The target was elongation factor 1-beta from the TACK group of archaea.

Target sequence: MPAKVVATVKVLPEGDEVNLNELKEELKRALPSGLEIYRIDDEPIAFGLVALKVHVVMPADFEGGTSSLEDAFSKVKGVGQVEVELVRQVSL

Starting nanobody (numbered sequentially along the chain): QVQLVESGGGLVQAGGSLRLSCAASGFTVSSNVMAWYRQAPGKEREWVAAIFSGSDYTKYADSVKGRFTISRDNAKNTVYLQMNSLKPEDTAVYYCYVLQSPNYWGQGTQVTVSA

Backbone model:
Amino acid sequence: MPAKVVATVKVLPEGDEVNLNELKEELKRALPSGLEIYRIDDEPIAFGLVALKVHVVMPADFEGGTSSLEDAFSKVKGVGQVEVELVRQVSL
Amino acid sequence: QVQLVESGGGLVQAGGSLRLSCAASGFTVSSNVMAWYRQAPGKEREWVAAIFSGSDYTKYADSVKGRFTISRDNAKNTVYLQMNSLKPEDTAVYYCYVLQSPNYWGQGTQVTVSA
């Protein structure tokens, strides 16, 4: 089987009025084919801002790598900032 | 490399005004959450104001609401803090901050407000 990685993507809403549950559903819908979200964690940051830590399982050879994922998430309504924090190989 | 360079600090009498600038390089200020923090002698660094990415949404600490305004000029890649009605309690080193992984801080600029 091809090797897999987990990309942890930090998604910041564009303001504190963004409904986080709706944002999570939109991110799931925007996920490129061949990828899987295995967990989304809420991370309180500061100033009332809550980031979504989106943990995505992807093939190590996924076309476009994490850039394709970042691009897809950045187009979701209500997203202000997208940043890949960590990419790690997984033992499955 | 990410760099943040603050300027505009100085000595001012109570009731006066100052505008701080934070010139950024290595990233685009419009695409990142930017903030100002301050640290008075013997105290913890505290958040003052933030401007969000993707919008003009801003937030302020209660202690500065109505007196301070955060803004940005995307053409100059610069964030500002307009400080009006200054009080001696506002005396601190002011730091520019960008929310990334890792976070980055400027070197700080001293603001001193005399009675």

All structures and binding effects described here were predicted by computation, and none was measured experimentally.

## Design 1: N32W

When N32W was assessed, the binder was predicted to outperform the starting design. In CDR1, Asn32 had only grazed target Gln81, whereas tryptophan packed against both Gln81 and Glu83. The broad indole ring probably covered the aliphatic parts of these polar side chains. This design became the template, the best sequence so far and the basis for further mutation.

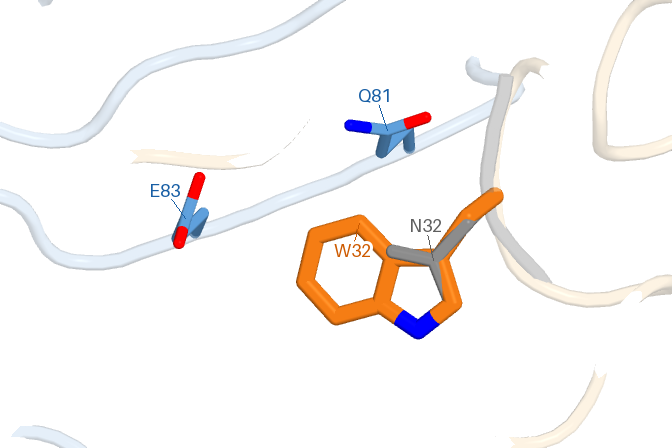
N32W beside target Gln81 and Glu83, with the old side chain in gray, the new one in orange and target residues in blue. Here and below, any dashes link polar atoms that lie close in one sampled model; the description keeps to bonds found in a majority of the models.

## Design 2: S55N

S55N made predicted binding weaker. Ser55 in CDR2 had hydrogen-bonded to the backbone of target Glu14, but asparagine made only marginal contact with that residue. Binder Ser53 also lost its hydrogen bond to target Gln81. The longer amide apparently could not reproduce the geometry of the short hydroxyl, and the template was kept.

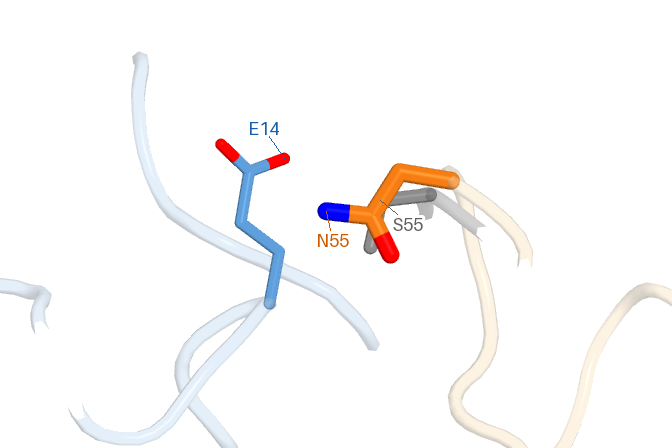
S55N beside target Glu14.

## Design 3: Y57H

The Y57H change was roughly neutral for predicted binding. Tyr57 in CDR2 had packed against target Gly15 and Asp16 and hydrogen-bonded to Asp16. Histidine gave up the packing on Asp16 but preserved the other interactions, suggesting that a smaller polar ring could do much the same job. The template retained tyrosine.

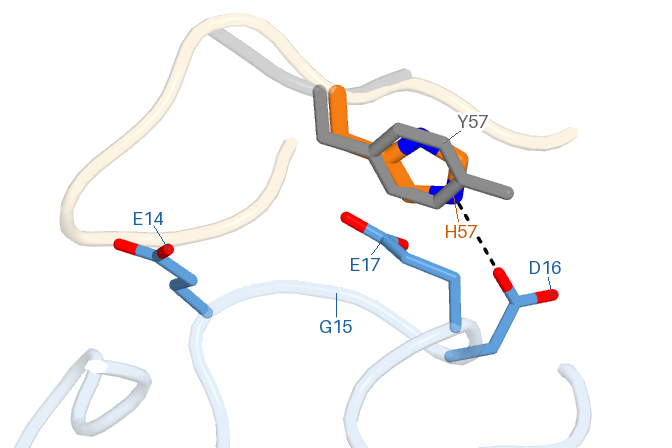
Y57H beside the target loop from Glu14 to Glu17.

## Design 4: S53P

Under the S53P variant, the predicted interaction with the target was strongly disfavoured. Ser53 in CDR2 had hydrogen-bonded to target Gln81 and the backbone of target Gly80. No reliable pose was obtained with proline, so its contacts could not be assessed. Its ring restricts the backbone and removes the amide hydrogen, which may have distorted CDR2. The mutation was discarded.

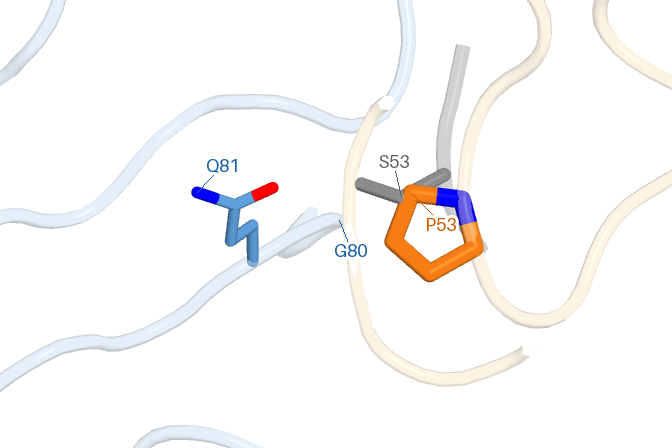
S53P near target Gly80 and Gln81.

## Design 5: G54L

Checked in silico, G54L looked like a major downgrade. Gly54 in CDR2 had made only faint contact with target Glu14 and Gly80, and the leucine variant could not be placed with confidence. The old contacts did not explain so large a loss. The loop may have needed a backbone conformation accessible to glycine, or lacked room for a branched side chain. Glycine was retained.

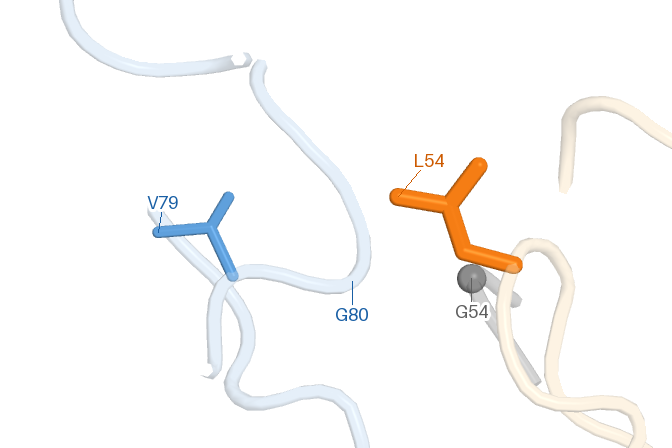
G54L near target Val79 and Gly80.

## Design 6: F52Y

On assessment, F52Y was predicted to outperform the template by a wide margin. Phe52 in CDR2 had packed against target Glu14, Gly15 and Leu49. Tyrosine kept these contacts, reached target Phe47 and formed a hydrogen bond to target Asp16. Elsewhere, binder Val33 gained packing on target Leu49 and binder Ser55 on target Glu14, while binder Ser53 lost its bond to target Gln81.

The added hydroxyl probably tied the ring to the acidic loop without sacrificing hydrophobic contact. N32W/F52Y became the template.

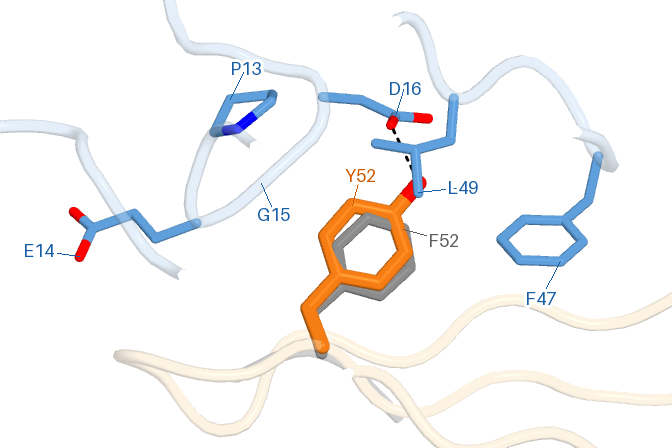
F52Y among target Pro13 to Asp16, Phe47 and Leu49.

## Design 7: S53P

S53P, now tested alongside Tyr52, made predicted binding much weaker. In this template, binder Ser53 hydrogen-bonded only to the backbone of target Gly80. Proline again yielded no dependable pose, consistent with a backbone constraint that the neighbouring tyrosine could not offset. The template was unchanged.

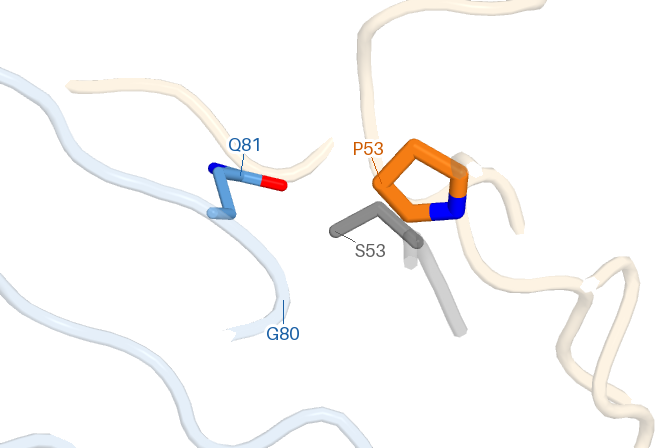
S53P in the Tyr52 background, near target Gly80 and Gln81.

## Design 8: L99K

The L99K change severely hurt predicted binding. Leu99 in CDR3 had packed against target Leu12 and Ile45, while its backbone hydrogen-bonded to target Gln81. The lysine variant had no credible modelled pose. Placing a charge against this hydrophobic strand surface, near the target's own Lys10, was probably costly. Leucine was kept.

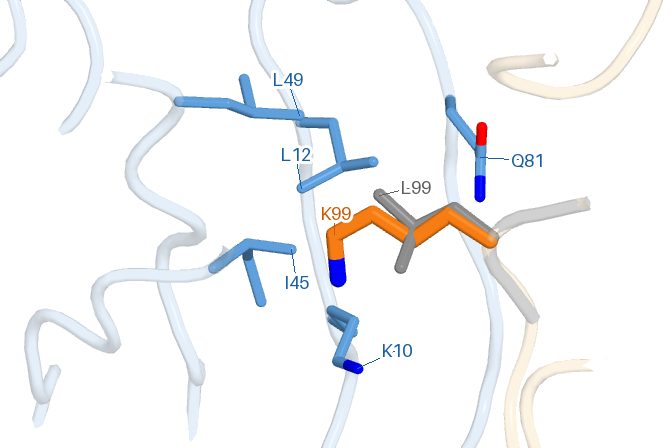
L99K laid onto the earlier design's pose, with target Lys10, Leu12, Ile45, Leu49 and Gln81.

## Design 9: Y52M

With Y52M, the modelled interaction was heavily disfavoured. Methionine still packed against target Glu14 and Leu49, but lost tyrosine's contacts with Gly15 and Phe47 and its hydrogen bond to Asp16. The packing of binder Val33 on target Leu49 and binder Ser55 on target Glu14 also disappeared.

Binder Ala35 and Tyr37 gained contact with target Phe47, and binder Ser53 regained its bond to target Gln81, but these did not compensate. A flexible thioether seemed a poor substitute for a flat, hydrogen-bonding ring, so Tyr52 stayed.

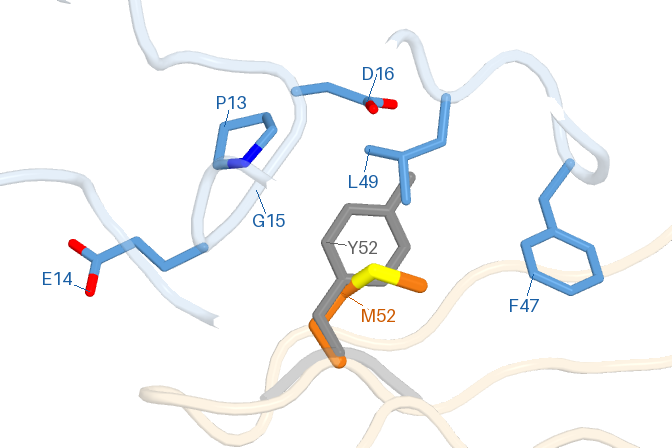
Y52M among target Pro13 to Asp16, Phe47 and Leu49.

## Design 10: Y57S

An in silico check of Y57S indicated a downgrade. Binder Tyr57 had rested on target Gly15 and Asp16 and hydrogen-bonded to the latter, whereas serine merely brushed Glu14 and Gly15. Binder Tyr52 also lost contact with target Phe47. Serine offered a hydroxyl but was probably too short to deliver it to the aspartate. It was not carried forward.

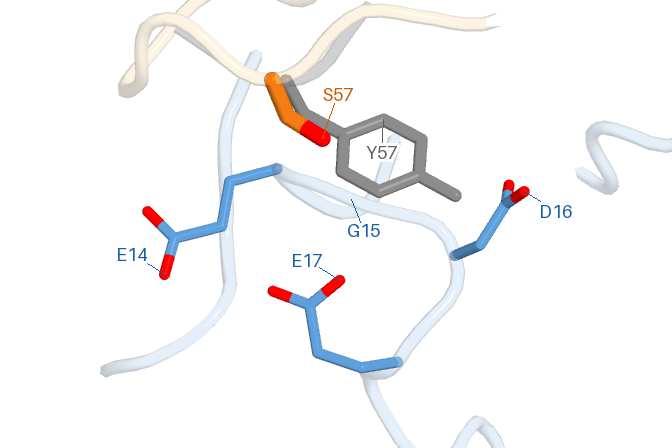
Y57S beside target Glu14 to Glu17.

## Design 11: L99Q

L99Q was assessed and predicted to fall far short of the template. No trustworthy pose emerged once glutamine replaced the binder leucine lying against target Leu12 and Ile45. Because glutamine is uncharged, the result suggested that lysine's charge had not been the only problem and that this patch needed nonpolar packing. The template stood.

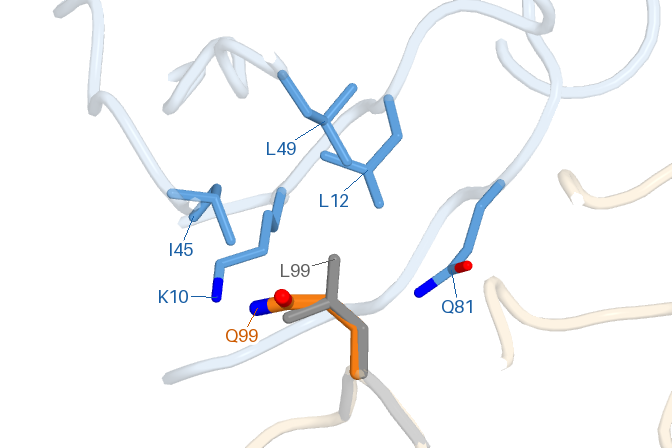
L99Q superimposed on the earlier design's pose, with target Lys10, Leu12, Ile45, Leu49 and Gln81.

## Design 12: S53A

S53A made predicted binding stronger. Binder Ser53 had hydrogen-bonded to the backbone of target Gly80, whereas alanine packed against Gly80 and Gln81. The serine bond may have contributed little once the cost of removing water from the hydroxyl was paid. A methyl group avoided that cost without constraining the backbone as proline would. N32W/F52Y/S53A became the template.

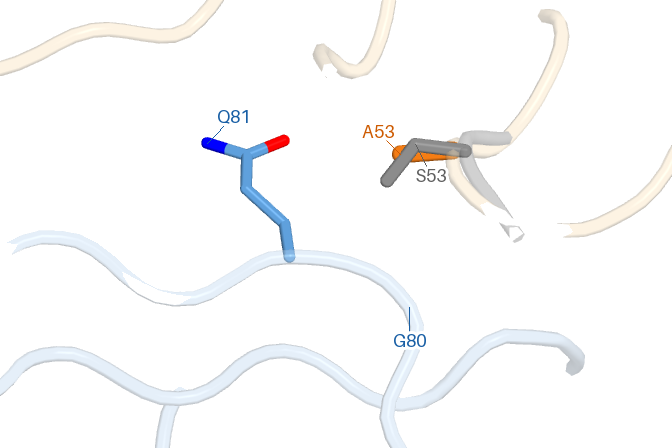
S53A beside target Gly80 and Gln81.

## Design 13: L99A

The L99A change was highly detrimental to predicted binding. Alanine shortened the binder side chain that had packed on target Leu12 and Ile45, and the complex could not be modelled reliably. Together with the lysine and glutamine results, this implied that the position needed both hydrophobicity and enough bulk to reach the patch. Leu99 was retained.

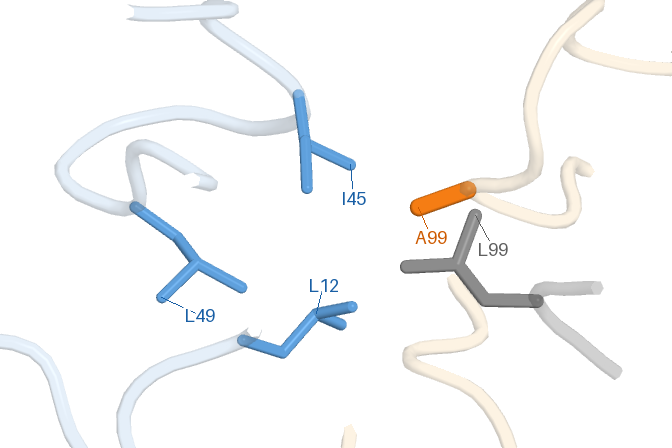
L99A near target Leu12, Ile45 and Leu49.

## Design 14: S101D

Under S101D, association with the target was predicted to be far less favourable. Ser101 in CDR3 had hydrogen-bonded to target Lys10, Glu83 and Glu85. Aspartate kept the backbone bond to Glu83 and the packing on Glu85, but lost the side-chain hydrogen bonds and brought a negative charge close to Glu85. Repulsion probably compounded the loss of those bonds, and the mutation was dropped.

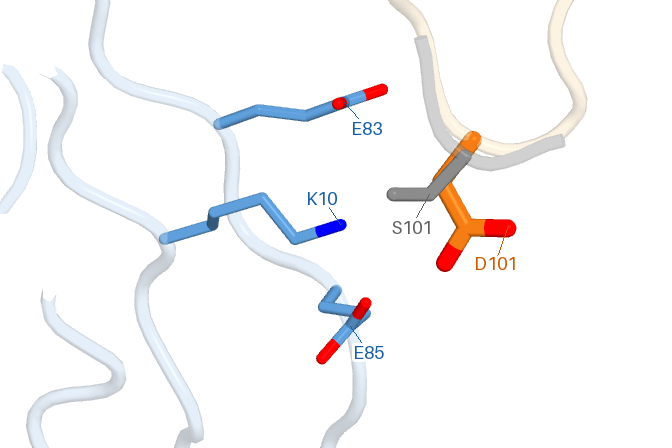
S101D beside target Lys10, Glu83 and Glu85.

## Design 15: S55D

Examined in silico, S55D appeared to be a substantial downgrade. Aspartate still packed against target Glu14, but lost the serine's hydrogen bond to that residue's backbone and placed a like charge near target Glu14 and Glu17. Binder Val33, Tyr52 and Ala53 lost packing on target Leu49, Phe47 and Gln81, respectively.

Asparagine had also lost the bond to the backbone, and charge repulsion may explain the larger penalty here. Ser55 was kept.

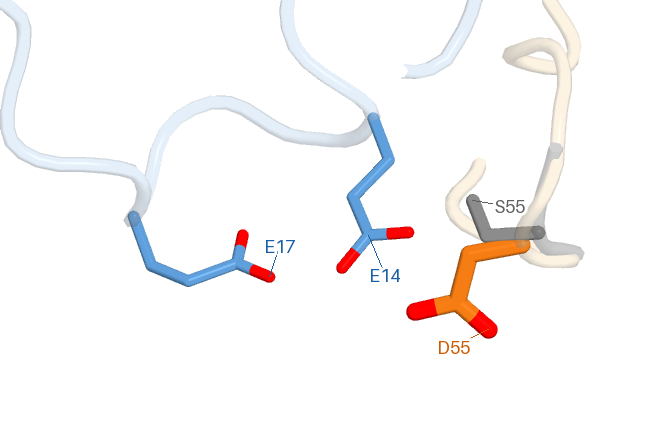
S55D beside target Glu14 and Glu17.

## Design 16: Y57L

When Y57L was assessed, the binder was predicted to underperform the template markedly. Leucine retained packing on target Gly15 but lost both the packing and the hydrogen bond that tyrosine had made with Asp16. Binder Tyr52 also lost its bond to target Asp16 and its contact with Phe47, and binder Val33 separated from target Leu49.

A branched, nonpolar group seemed to suit this acidic loop poorly and to unsettle its neighbours, which may explain why it fared worse than serine. The template kept Tyr57.

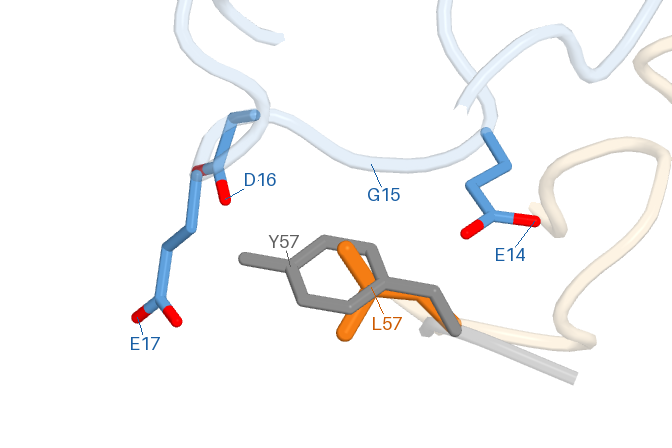
Y57L beside target Glu14 to Glu17.

## Design 17: Y52I

Y52I made computed binding considerably weaker. Like methionine, isoleucine packed only on target Glu14 and Leu49, giving up tyrosine's interactions with Gly15, Asp16 and Phe47. Binder Val33, Ser55 and Lys59 lost packing on target Leu49, Glu14 and Asp16, respectively.

New contacts from binder Tyr37, Lys59 and Tyr97 to target Phe47 did not offset these losses. Hydrophobicity without an aromatic ring again appeared insufficient, and the mutation was rejected.

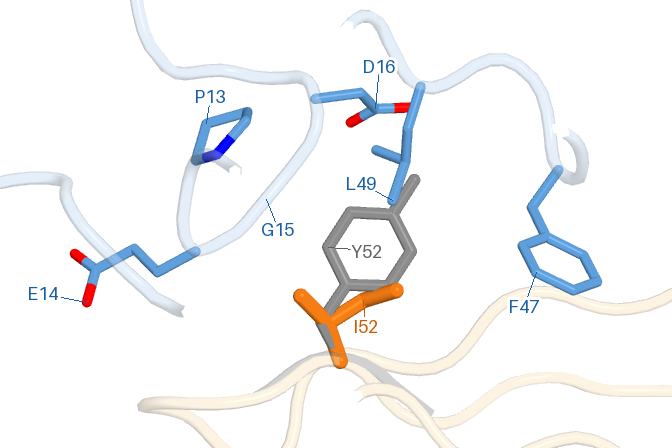
Y52I among target Pro13 to Asp16, Phe47 and Leu49.

## Design 18: S101H

The S101H change hurt predicted binding. Histidine preserved the backbone bond to target Glu83 and the packing on Glu85, but not the serine's side-chain hydrogen bonds to target Lys10, Glu83 and Glu85. The ring was probably too bulky to take the hydroxyl's place. The smaller penalty than for aspartate was consistent with the absence of a negative charge. Serine was retained.

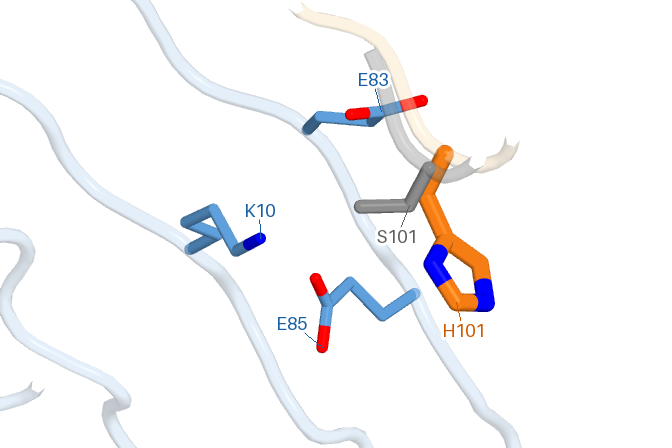
S101H beside target Lys10, Glu83 and Glu85.

## Design 19: Y52F

Under the Y52F reversion, the predicted interaction was disfavoured. Phenylalanine kept the packing on target Glu14, Gly15 and Leu49, but lost the contact with Phe47 and the hydrogen bond to Asp16. Binder Tyr37 and Lys59 gained packing on target Phe47, while binder Val33 lost contact with target Leu49 and binder Ser101 lost its bond to target Lys10.

The decline was milder than with methionine or isoleucine, suggesting that the ring and the hydroxyl each contributed. Tyr52 was kept.

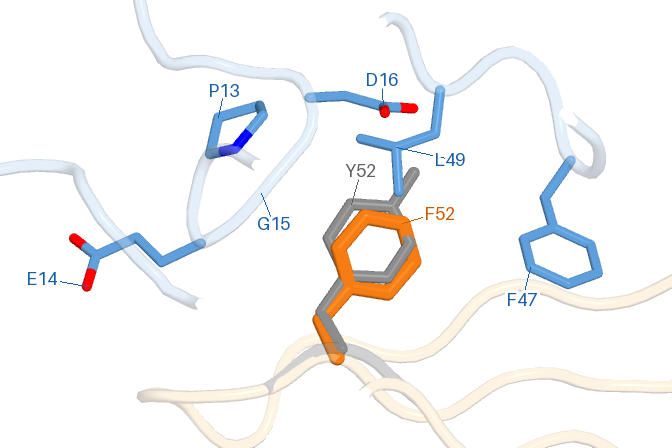
Y52F among target Pro13 to Asp16, Phe47 and Leu49.

## Final design and target preferences

The best design was N32W/F52Y/S53A. It was predicted to bind far better than the starting nanobody, and its interface was modelled with confidence.

Final sequence: QVQLVESGGGLVQAGGSLRLSCAASGFTVSSWVMAWYRQAPGKEREWVAAIYAGSDYTKYADSVKGRFTISRDNAKNTVYLQMNSLKPEDTAVYYCYVLQSPNYWGQGTQVTVSA

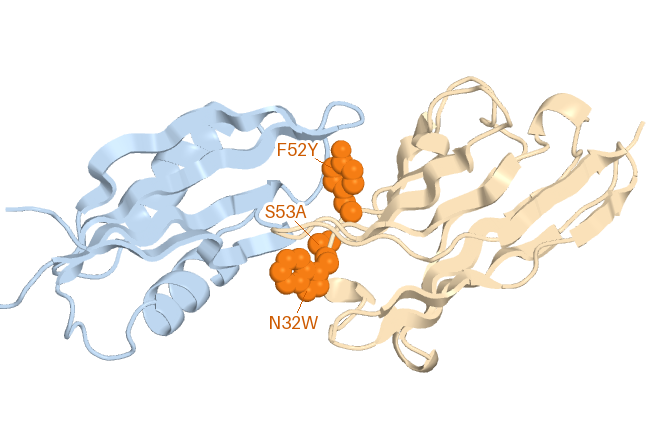
The final complex, with the target in pale blue, the binder in pale orange and the side chains changed by N32W/F52Y/S53A as orange spheres.

Along the target's acidic Glu14 to Glu17 loop, the predictions favoured rings able to hydrogen-bond to Asp16: tyrosine at binder position 52, and tyrosine at 57, where histidine was comparable in an earlier template. Serine was preferred at binder position 55, bonding to the backbone of target Glu14. Binder Lys59 formed a salt bridge with target Asp16, and binder Val33, Trp47 and Ala50 packed on target Phe47, although none of these binder positions was varied.

On the target's strands, the predictions favoured a bulky hydrophobic residue at binder position 99, with leucine covering Leu12 and Ile45. They also favoured a broad aromatic at 32 over target Gln81 and Glu83, a small nonpolar residue at 53 against target Gly80 and Gln81, and a small hydroxyl at 101 among target Lys10, Glu83 and Glu85.

The largest predicted penalties came from aspartate near the target's glutamates (binder positions 55 and 101), nonpolar chains replacing the rings at 52 or 57, and polar or shortened side chains at 99. Proline at 53 and leucine in place of Gly54 were also strongly disfavoured.